Mutations in a minibinder against an MGMT family protein

The target was an MGMT family protein from Gemmatimonas sp.

Target sequence: MSTRPAHPSTRSTRARSAVAKRDGAPAPHVKTLTDAKGSSYPPGRMLIASPLAVQDELASVPEGRVITAPQLRARLARRFGADYTCPITTGIFLRIVAEAALEEARAGEVPVWRVVSENGALLDKLPGGPERQAARLQAEGVAVVRRRSRWFVDDMEHVAMTG

Starting binder sequence: SKEFTDDEKEYLDHMLAVAFSKEDPKIYNELKSLLKEEKFDEFAEELKKVMNNEKFKAVKKTAKEEVPDDIAEEVIEGKEKVLKKVLN

Computed backbone of the complex, before any changes:
Amino acid sequence: MSTRPAHPSTRSTRARSAVAKRDGAPAPHVKTLTDAKGSSYPPGRMLIASPLAVQDELASVPEGRVITAPQLRARLARRFGADYTCPITTGIFLRIVAEAALEEARAGEVPVWRVVSENGALLDKLPGGPERQAARLQAEGVAVVRRRSRWFVDDMEHVAMTG
Amino acid sequence: SKEFTDDEKEYLDHMLAVAFSKEDPKIYNELKSLLKEEKFDEFAEELKKVMNNEKFKAVKKTAKEEVPDDIAEEVIEGKEKVLKKVLN
Repeated sequence: MSTRPAHPSTRSTRARSAVAKRDGAPAPHVKTLTDAKGSSYPPGRMLIASPLAVQDELASVPEGRVITAPQLRARLARRFGADYTCPITTGIFLRIVAEAALEEARAGEVPVWRVVSENGALLDKLPGGPERQAARLQAEGVAVVRRRSRWFVDDMEHVAMTG
Repeated sequence: SKEFTDDEKEYLDHMLAVAFSKEDPKIYNELKSLLKEEKFDEFAEELKKVMNNEKFKAVKKTAKEEVPDDIAEEVIEGKEKVLKKVLN
């Protein structure tokens, strides 16, 4: 209230849209980390990807297949000459990609639903939750099963990407 | 009755790796196994016993120097949120 101007255009601060976050993110870069005191990451060449790099990599996952989060990170690391890709930032970028696709009405074109956890569990963070992801995977012929309150890809050996 | 999302498990896994994988591999492997097996209540209790480790306490404050500025606060908030969940 104390910051509101007299005119109807009162929005002085607004969270950036997912499209703006996707498009405005810095380009991917590789950091060389040593075993320095106080570092929060293992030593080595670590990729900080970007939402667009994550989106571009997903284009390689065809209908009827899935990619695990570790596989996605390994592919990004290889593409950009790194030893590994930061899991925390990559997870955030994946969410931004999913939200941006929804904002652009392109949710059916950007295959974020084909990303699963290492053990085949469906993801909680995608728009519509794991139930919508399950429905999208089922529509592509990927078998999913419910175990208690969670969804899993049934036969990872047959549907997971190679390498 | 604790539950962690996939994102929260990723935050925890990386904090464990940084703090313990080299310094105390036995604790690292124990905590990582509990997290992978989704034994979350046991995980939280075991992590509480070692949370005062200096490297583990420092992991939170280095995010700004190691991730893009535009998401650094989100990373710090995610780490804080998951650690509060461990303590509760």

All structures and outcomes below were computed, and none was measured in an assay.

Design 1. On this prediction, A17G would make binding much stronger than in the starting design. Ala17, in the binder's first helix, had no steady target contact, whereas glycine lay lightly against the target's loop residues Ser39 and Ser40. Binder His14 gained packing on Ser40 and binder Lys22 a hydrogen bond to the target's Asp35 backbone, although binder Glu10 lost its salt bridge with Arg73. Removing the methyl group probably let the helix settle closer to the loop. This design became the baseline.

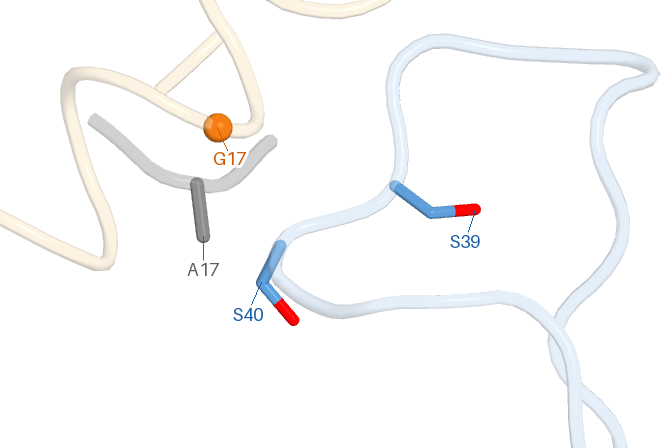
A17G beside target Ser39 and Ser40, with the old side chain in gray, the new one in orange and target residues in blue. Dashes in these pictures mark polar contacts in a single prediction; only those that persist from model to model count as bonds in the text.

Design 2. T5Y, D6H and D7E together appeared to hurt predicted binding severely. At the binder's N-terminal end, Tyr5 lost threonine's faint contact with target Asp124, and His6 exchanged a hydrogen bond to target Ser117 for one to Arg150. Asp7 had formed a salt bridge with target Lys125, but the longer Glu7 lay against Asp124, a like charge. Binder Glu8 took over the bridge, yet several contacts with target Ser40 disappeared. Charge repulsion and a loosened loop may both have contributed.

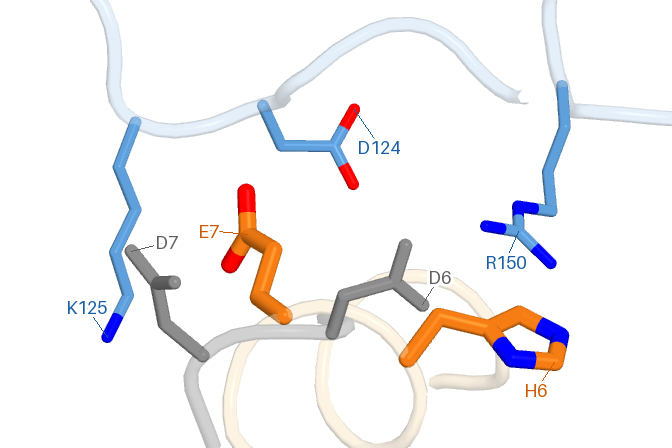
D7E and D6H with target Asp124, Lys125 and Arg150, the old binder laid onto the new pose.

Design 3. Set against the baseline, V18T with P68G underperformed by a wide margin in the prediction. Binder Val18 had packed on target Ser40, while threonine made no steady contact. Pro68, in the loop between binder helices 4 and 5, had packed on target Ile48; glycine only grazed Pro26, and the binder adopted a different pose. Losing proline's rigid, nonpolar ring was a plausible cause, though it was not tested alone.

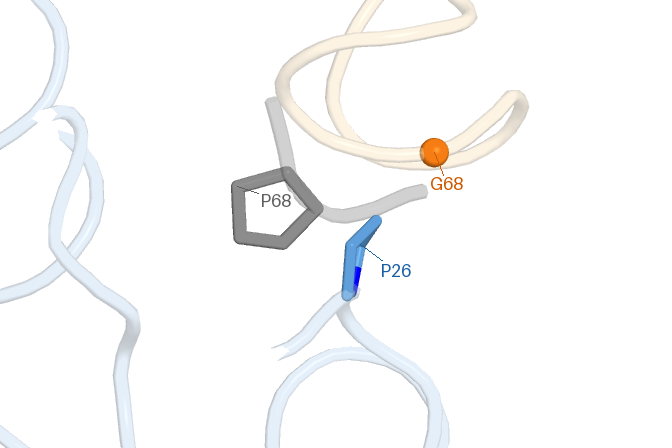
P68G with target Pro26, the old binder laid onto the new pose.

Design 4. Carrying G17D and P68D, the binder formed a predicted interaction far weaker than the baseline's. It could not be placed reliably, so the new contacts were unknown. Judging from the baseline, Asp17 may have crowded the target's Ser39 and Ser40, while Asp68 would have put a charge against the hydrophobic target Ile48.

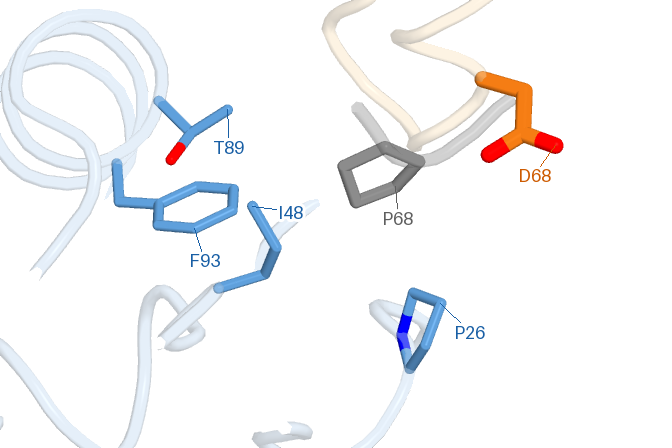
P68D laid onto the earlier design's pose, with target Pro26, Ile48, Thr89 and Phe93.

Design 5. According to the prediction, Y11L, E66I and E74W would make binding much weaker, and the pose was again uncertain. In the baseline, binder Tyr11 packed on target Ile88, binder Glu66 hydrogen-bonded to Ser40, and binder Glu74 packed on Ile92 while pairing with Arg95. Isoleucine has no hydrogen-bonding side chain and tryptophan no charge, so lost polar contacts were one possible explanation, alongside the loss of the tyrosine ring.

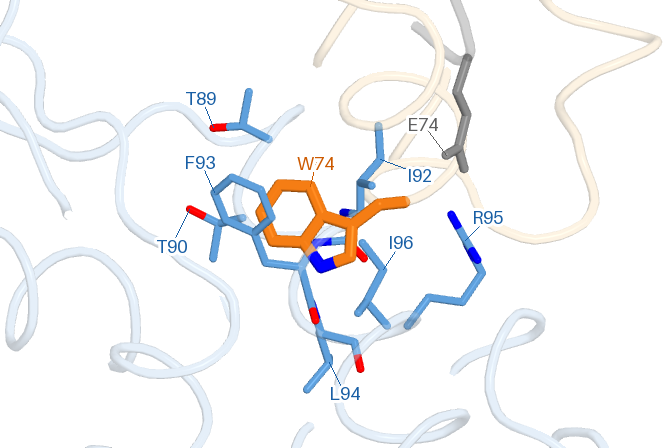
E74W laid onto the earlier design's pose, near target Ile92, Phe93, Arg95 and Ile96.

Design 6. G78D seemed neutral for predicted binding. Gly78, in binder helix 5, had no steady contact, and aspartate formed a salt bridge with target Lys125. Binder Asp7, however, lost its own bridge to that lysine and came near the like-charged target Asp124. Binder Glu3 gained a bridge to Arg150, while binder Lys22 and Glu66 each gave up a contact. Gains and losses apparently cancelled, and the mutation was not retained.

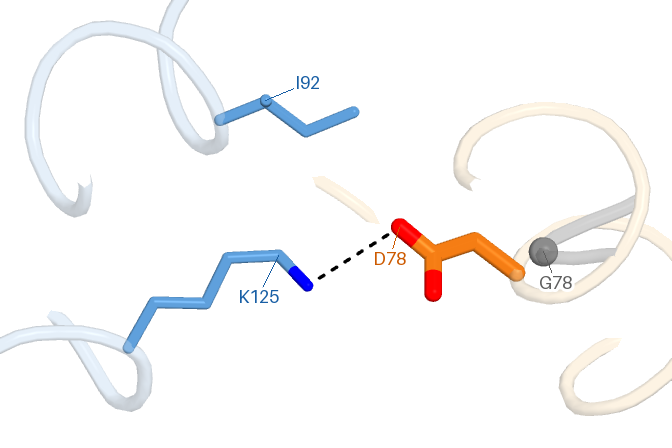
G78D with target Ile92 and Lys125.

Design 7. The pair V67I and V75A ranked far below the baseline in the prediction. Val67, in the binder's loop, had packed on target Thr89, and Val75, in helix 5, on target Ile88. Isoleucine and alanine kept only marginal contact there. The pose shifted, restoring binder Glu10's bridge to Arg73 but pulling binder His14 and Lys22 off the target's Ser40 and Asp35. The valines seemed well sized for this surface, although their roles were not separated.

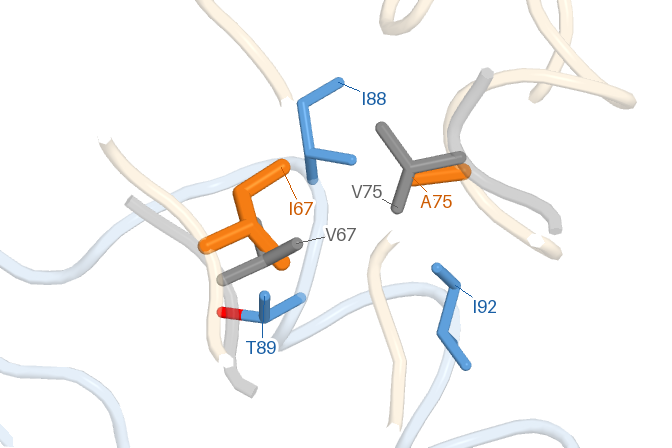
V67I and V75A with target Ile88, Thr89 and Ile92.

Design 8. With T62H and E65Q in helix 4, the binder made a weaker predicted interaction than the baseline did. Binder Thr62 had hydrogen-bonded to the backbone of target Gly38, which the bulkier histidine did not. The backbone hydrogen bond from binder residue 65 to target Lys31 faded to a slight touch. Binder Glu66 gained a salt bridge with Lys31, but several contacts with target Ser40 were lost, suggesting a poorer fit along that loop.

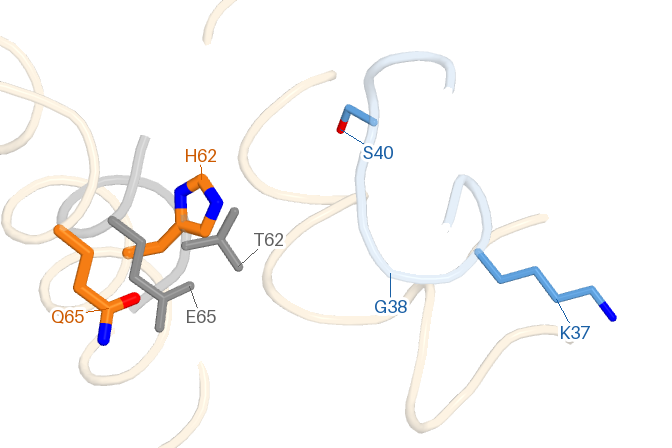
T62H and E65Q with target Lys37, Gly38 and Ser40.

Design 9. On this prediction, E10H and S21K would strengthen binding. Both lay in binder helix 1. His10 packed on target Pro87 as glutamate had, and binder Lys21 skimmed target Ser39, Ser40 and Tyr41, where serine had reached only Ser39. Binder Glu66 exchanged a hydrogen bond to the Ser40 backbone for one to target Lys31, while binder Val18 and Lys22 lost packing. These changes did not clearly explain the gain, though a ring may suit proline better than a carboxylate does. Both mutations entered the baseline.

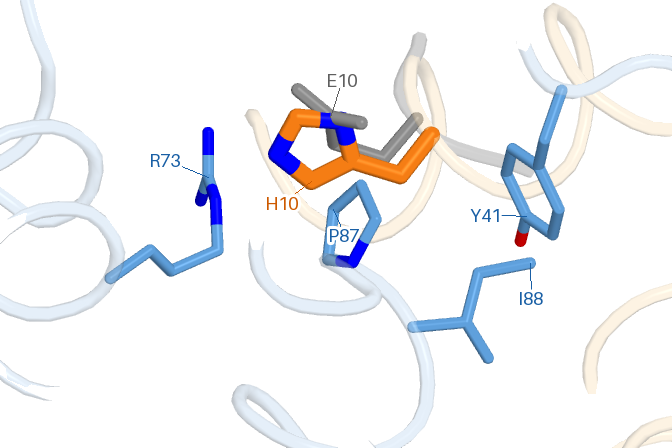
E10H with target Tyr41, Arg73, Pro87 and Ile88.

Design 10. E3D with V18F appeared to hurt predicted binding. Binder residue 3 stayed at the margin of target Arg150. Val18 had lightly touched target Gly38 and Ser40, but phenylalanine reached only Gly38, so its larger ring added no packing. Binder Glu66 lost its backbone hydrogen bond to target Lys31. New contacts from binder Lys21 to Ser39 and binder Glu65 to Lys37 apparently did not compensate.

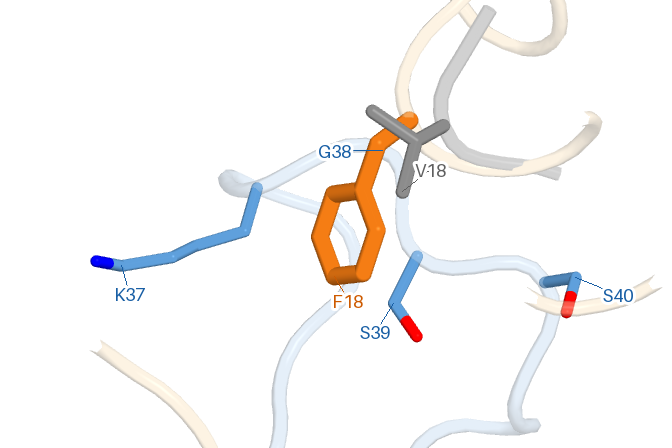
V18F with target Lys37, Gly38, Ser39 and Ser40.

Design 11. Compared with the baseline, K81E roughly matched it in the prediction. Lys81, in binder helix 5, had no steady contact, and glutamate formed a salt bridge with target Lys125. As in design 6, binder Asp7 lost that same partner. Binder Glu74 also switched from target Arg95 to target Lys21, and binder Asp6 gained a hydrogen bond to the Glu118 backbone. Salt bridges seemed to be traded more than added, and the baseline was kept.

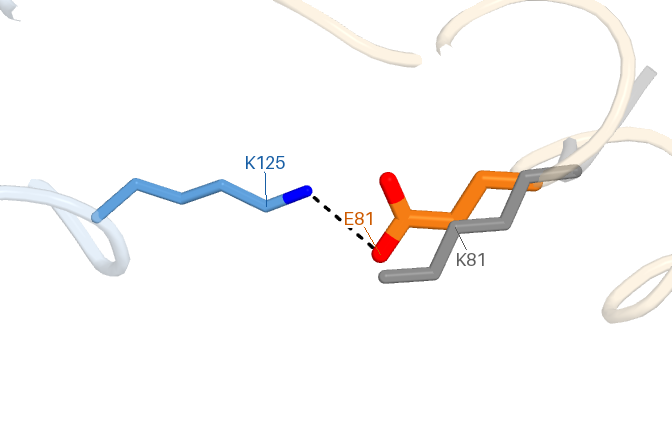
K81E with target Lys125.

Design 12. Carrying D6N and D13T, the binder had a weaker predicted interaction than the baseline. Both mutations removed a negative charge from helix 1. Asn6 still packed on target Ser117 and added a hydrogen bond to it, while residue 13 continued to graze target Ser40. Binder Glu38 gained a salt bridge with Arg150. The one evident loss, binder His14's packing on target Tyr41, may have mattered, but the contacts gave no firm explanation.

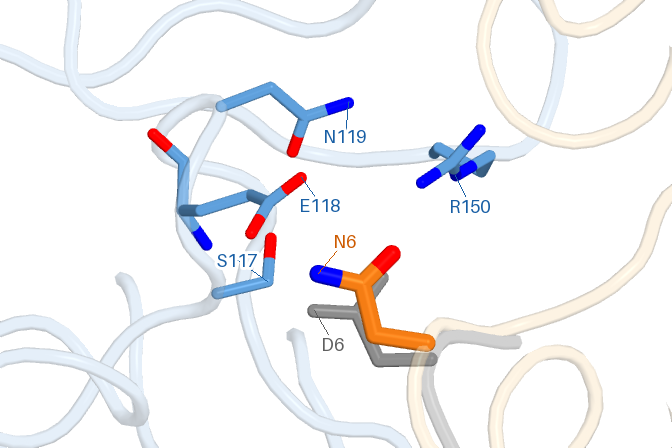
D6N with target Ser117, Glu118, Asn119 and Arg150.

Design 13. By this prediction, H10D and Y11F would weaken binding greatly. Binder residues 10 and 11 still packed on target Pro87 and Ile88, respectively, so the contacts did not account for the drop. An acid beside Pro87 may have been unfavorable, in keeping with design 9, or the tyrosine hydroxyl may have mattered.

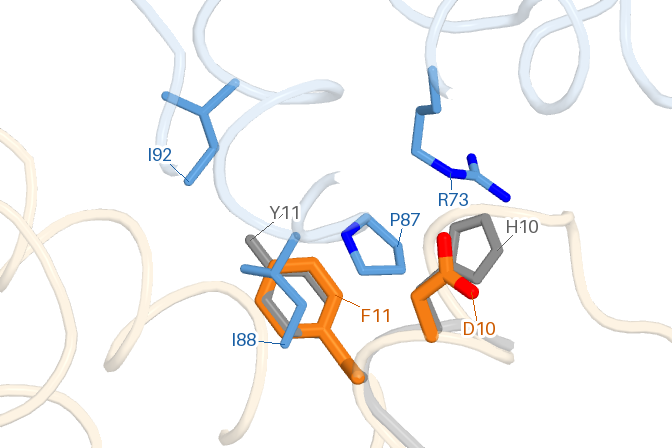
H10D and Y11F with target Arg73, Pro87, Ile88 and Ile92.

Design 14. D13F with E66Q seemed very damaging to predicted binding and left no dependable pose. Binder Asp13 had only brushed target Ser40, whereas binder Glu66 had hydrogen-bonded to Lys31 through its backbone, bonded to Ser39 and packed on Tyr41. Glutamine keeps glutamate's shape but not its charge, which may have been needed here. Phenylalanine could equally have crowded the loop.

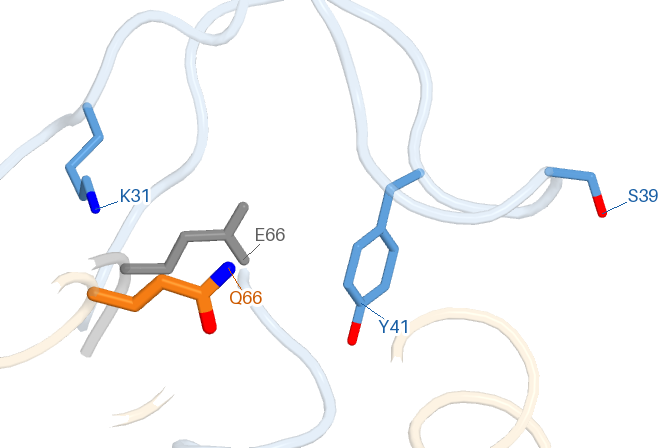
E66Q with target Lys31, Ser39 and Tyr41.

Design 15. The helix 5 set E77D, G78D and K79Y outperformed the baseline in the prediction. Binder residue 77 remained out of steady contact, and Tyr79 grazed target Ile88 as lysine had. Asp78 formed a salt bridge, this time with target Arg95. Binder Val75 gained packing on Ile92 and binder Asp6 a hydrogen bond to the Glu118 backbone, while binder Asp7 left Lys125. Because G78D alone had been neutral on an earlier baseline, the gain probably depended on its context. All three mutations were carried forward.

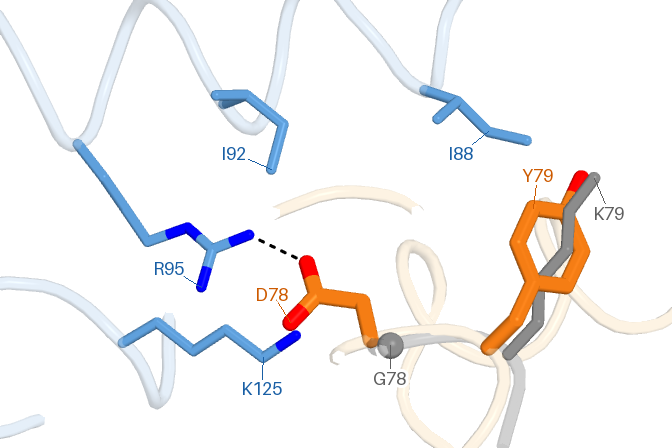
G78D and K79Y with target Ile88, Ile92, Arg95 and Lys125.

Design 16. Bearing D70F and E74D, the binder formed a predicted interaction about equal to the baseline's. Asp70, in the binder's loop, had made only glancing contacts, whereas phenylalanine packed on target Lys21, Ala25, Pro26, Pro51 and Phe93. Binder Asp74 kept the packing on Ile92 and added a salt bridge with target Lys21. Why this broader contact brought no advantage was unclear, and neither mutation was kept.

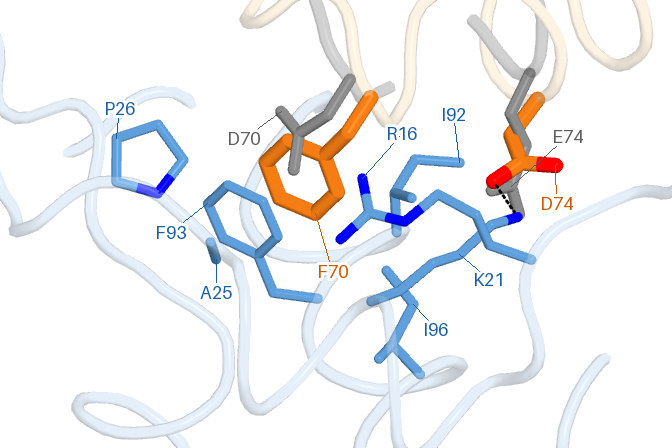
D70F and E74D with target Arg16, Lys21, Ala25, Pro26, Ile92 and Phe93.

Design 17. On this prediction, Y11I, H14L and I71M would make binding much weaker. Binder Ile11 scarcely reached target Ile88, on which tyrosine had packed. Leu14 kept histidine's packing on target Tyr41 and Ile88 but lost the backbone hydrogen bond to Ser40. Met71 covered target Thr89, Ile92 and Phe93 as isoleucine had. Binder Val18 and Glu66 gained contacts with the target loop, while binder Val75 left Ile92. Poorer coverage of Ile88 and Ile92 was a plausible cause.

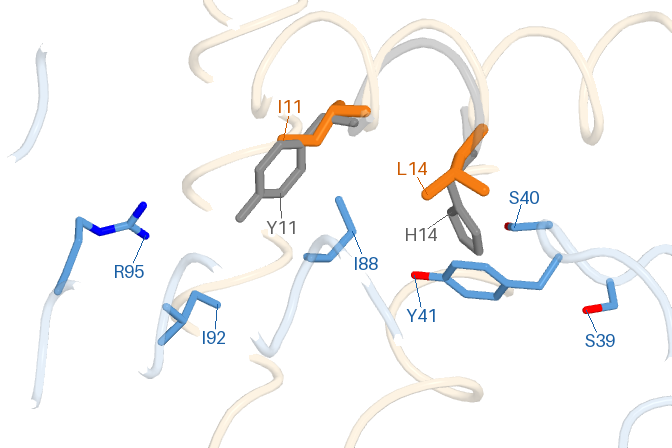
H14L and Y11I with target Ser40, Tyr41, Ile88 and Ile92.

Design 18. V18T, K21L and V67Q appeared to hurt predicted binding. Binder residue 18 lost its backbone hydrogen bond to target Gly38. Binder Lys21 had packed on Gly38 and hydrogen-bonded to the Ser39 backbone, but leucine, lacking the amino group, merely brushed Ala36. Gln67 still packed on target Thr89, yet nearby binder residues Glu66, Pro68 and Ile71 lost Lys31, Ile48 and Thr89, respectively. New salt bridges to target Arg16 and Lys21 apparently could not offset these losses.

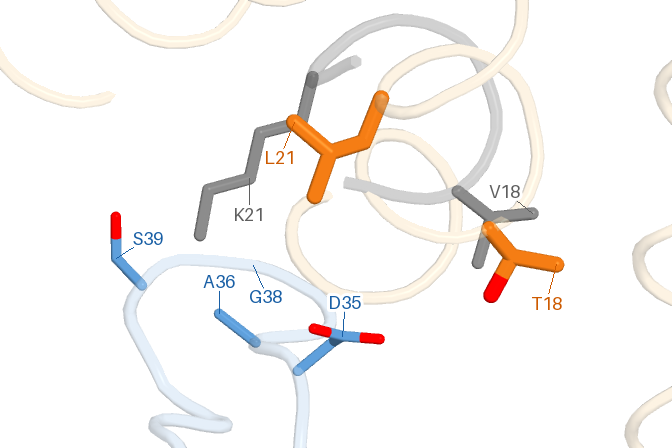
K21L and V18T with target Asp35, Ala36, Gly38 and Ser39.

Design 15 was the best overall. It combined E10H, A17G, S21K, E77D, G78D and K79Y, had a confidently predicted interface and ranked far above the starting design.

Final binder sequence: SKEFTDDEKHYLDHMLGVAFKKEDPKIYNELKSLLKEEKFDEFAEELKKVMNNEKFKAVKKTAKEEVPDDIAEEVIDDYEKVLKKVLN

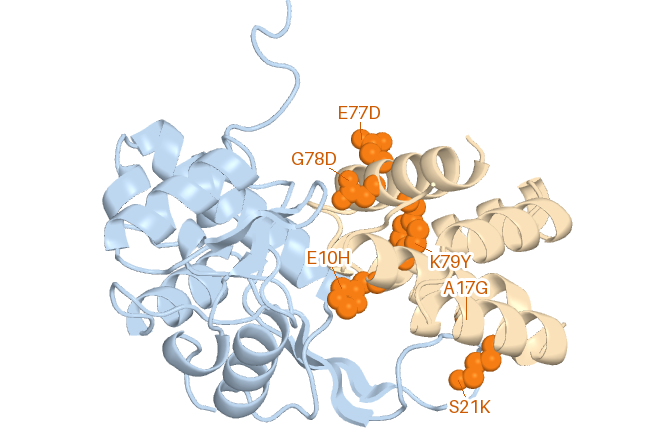
The final complex, with the target in pale blue, the binder in pale orange and side chains that differ from the start as orange spheres.

The predictions favored a close fit between binder helix 1 and the target loop from Gly38 to Tyr41. Glycine at binder position 17 was the only mutation shown to help on its own. Around it, the backbones of binder Asp13, His14 and Val18 hydrogen-bonded to the loop, as did binder Lys21.

On the target's helical surface, they favored ring-bearing side chains at binder positions 10, 11 and 14: histidine on Pro87, tyrosine on Ile88, and histidine across Tyr41 and Ile88. Compact nonpolar residues completed the patch, with binder Val67, Ile71 and Val75 covering Ile88, Thr89, Ile92 and Phe93, and binder Pro68 resting on Ile48. Acidic binder residues suited the edges, with Asp6 by Ser117 and Glu118, Glu66 by Lys31, and Asp78 paired with Arg95.

The predictions disfavored designs that put bulk or charge at binder position 17, shrank Val75, or replaced Tyr11, Val18, Glu66, Val67 or Pro68, although these changes were tested only in combinations. An acid placed against target Asp124 also appeared best avoided. Extra salt bridges to target Lys125 and added aromatic packing near target Pro26 brought no net predicted gain.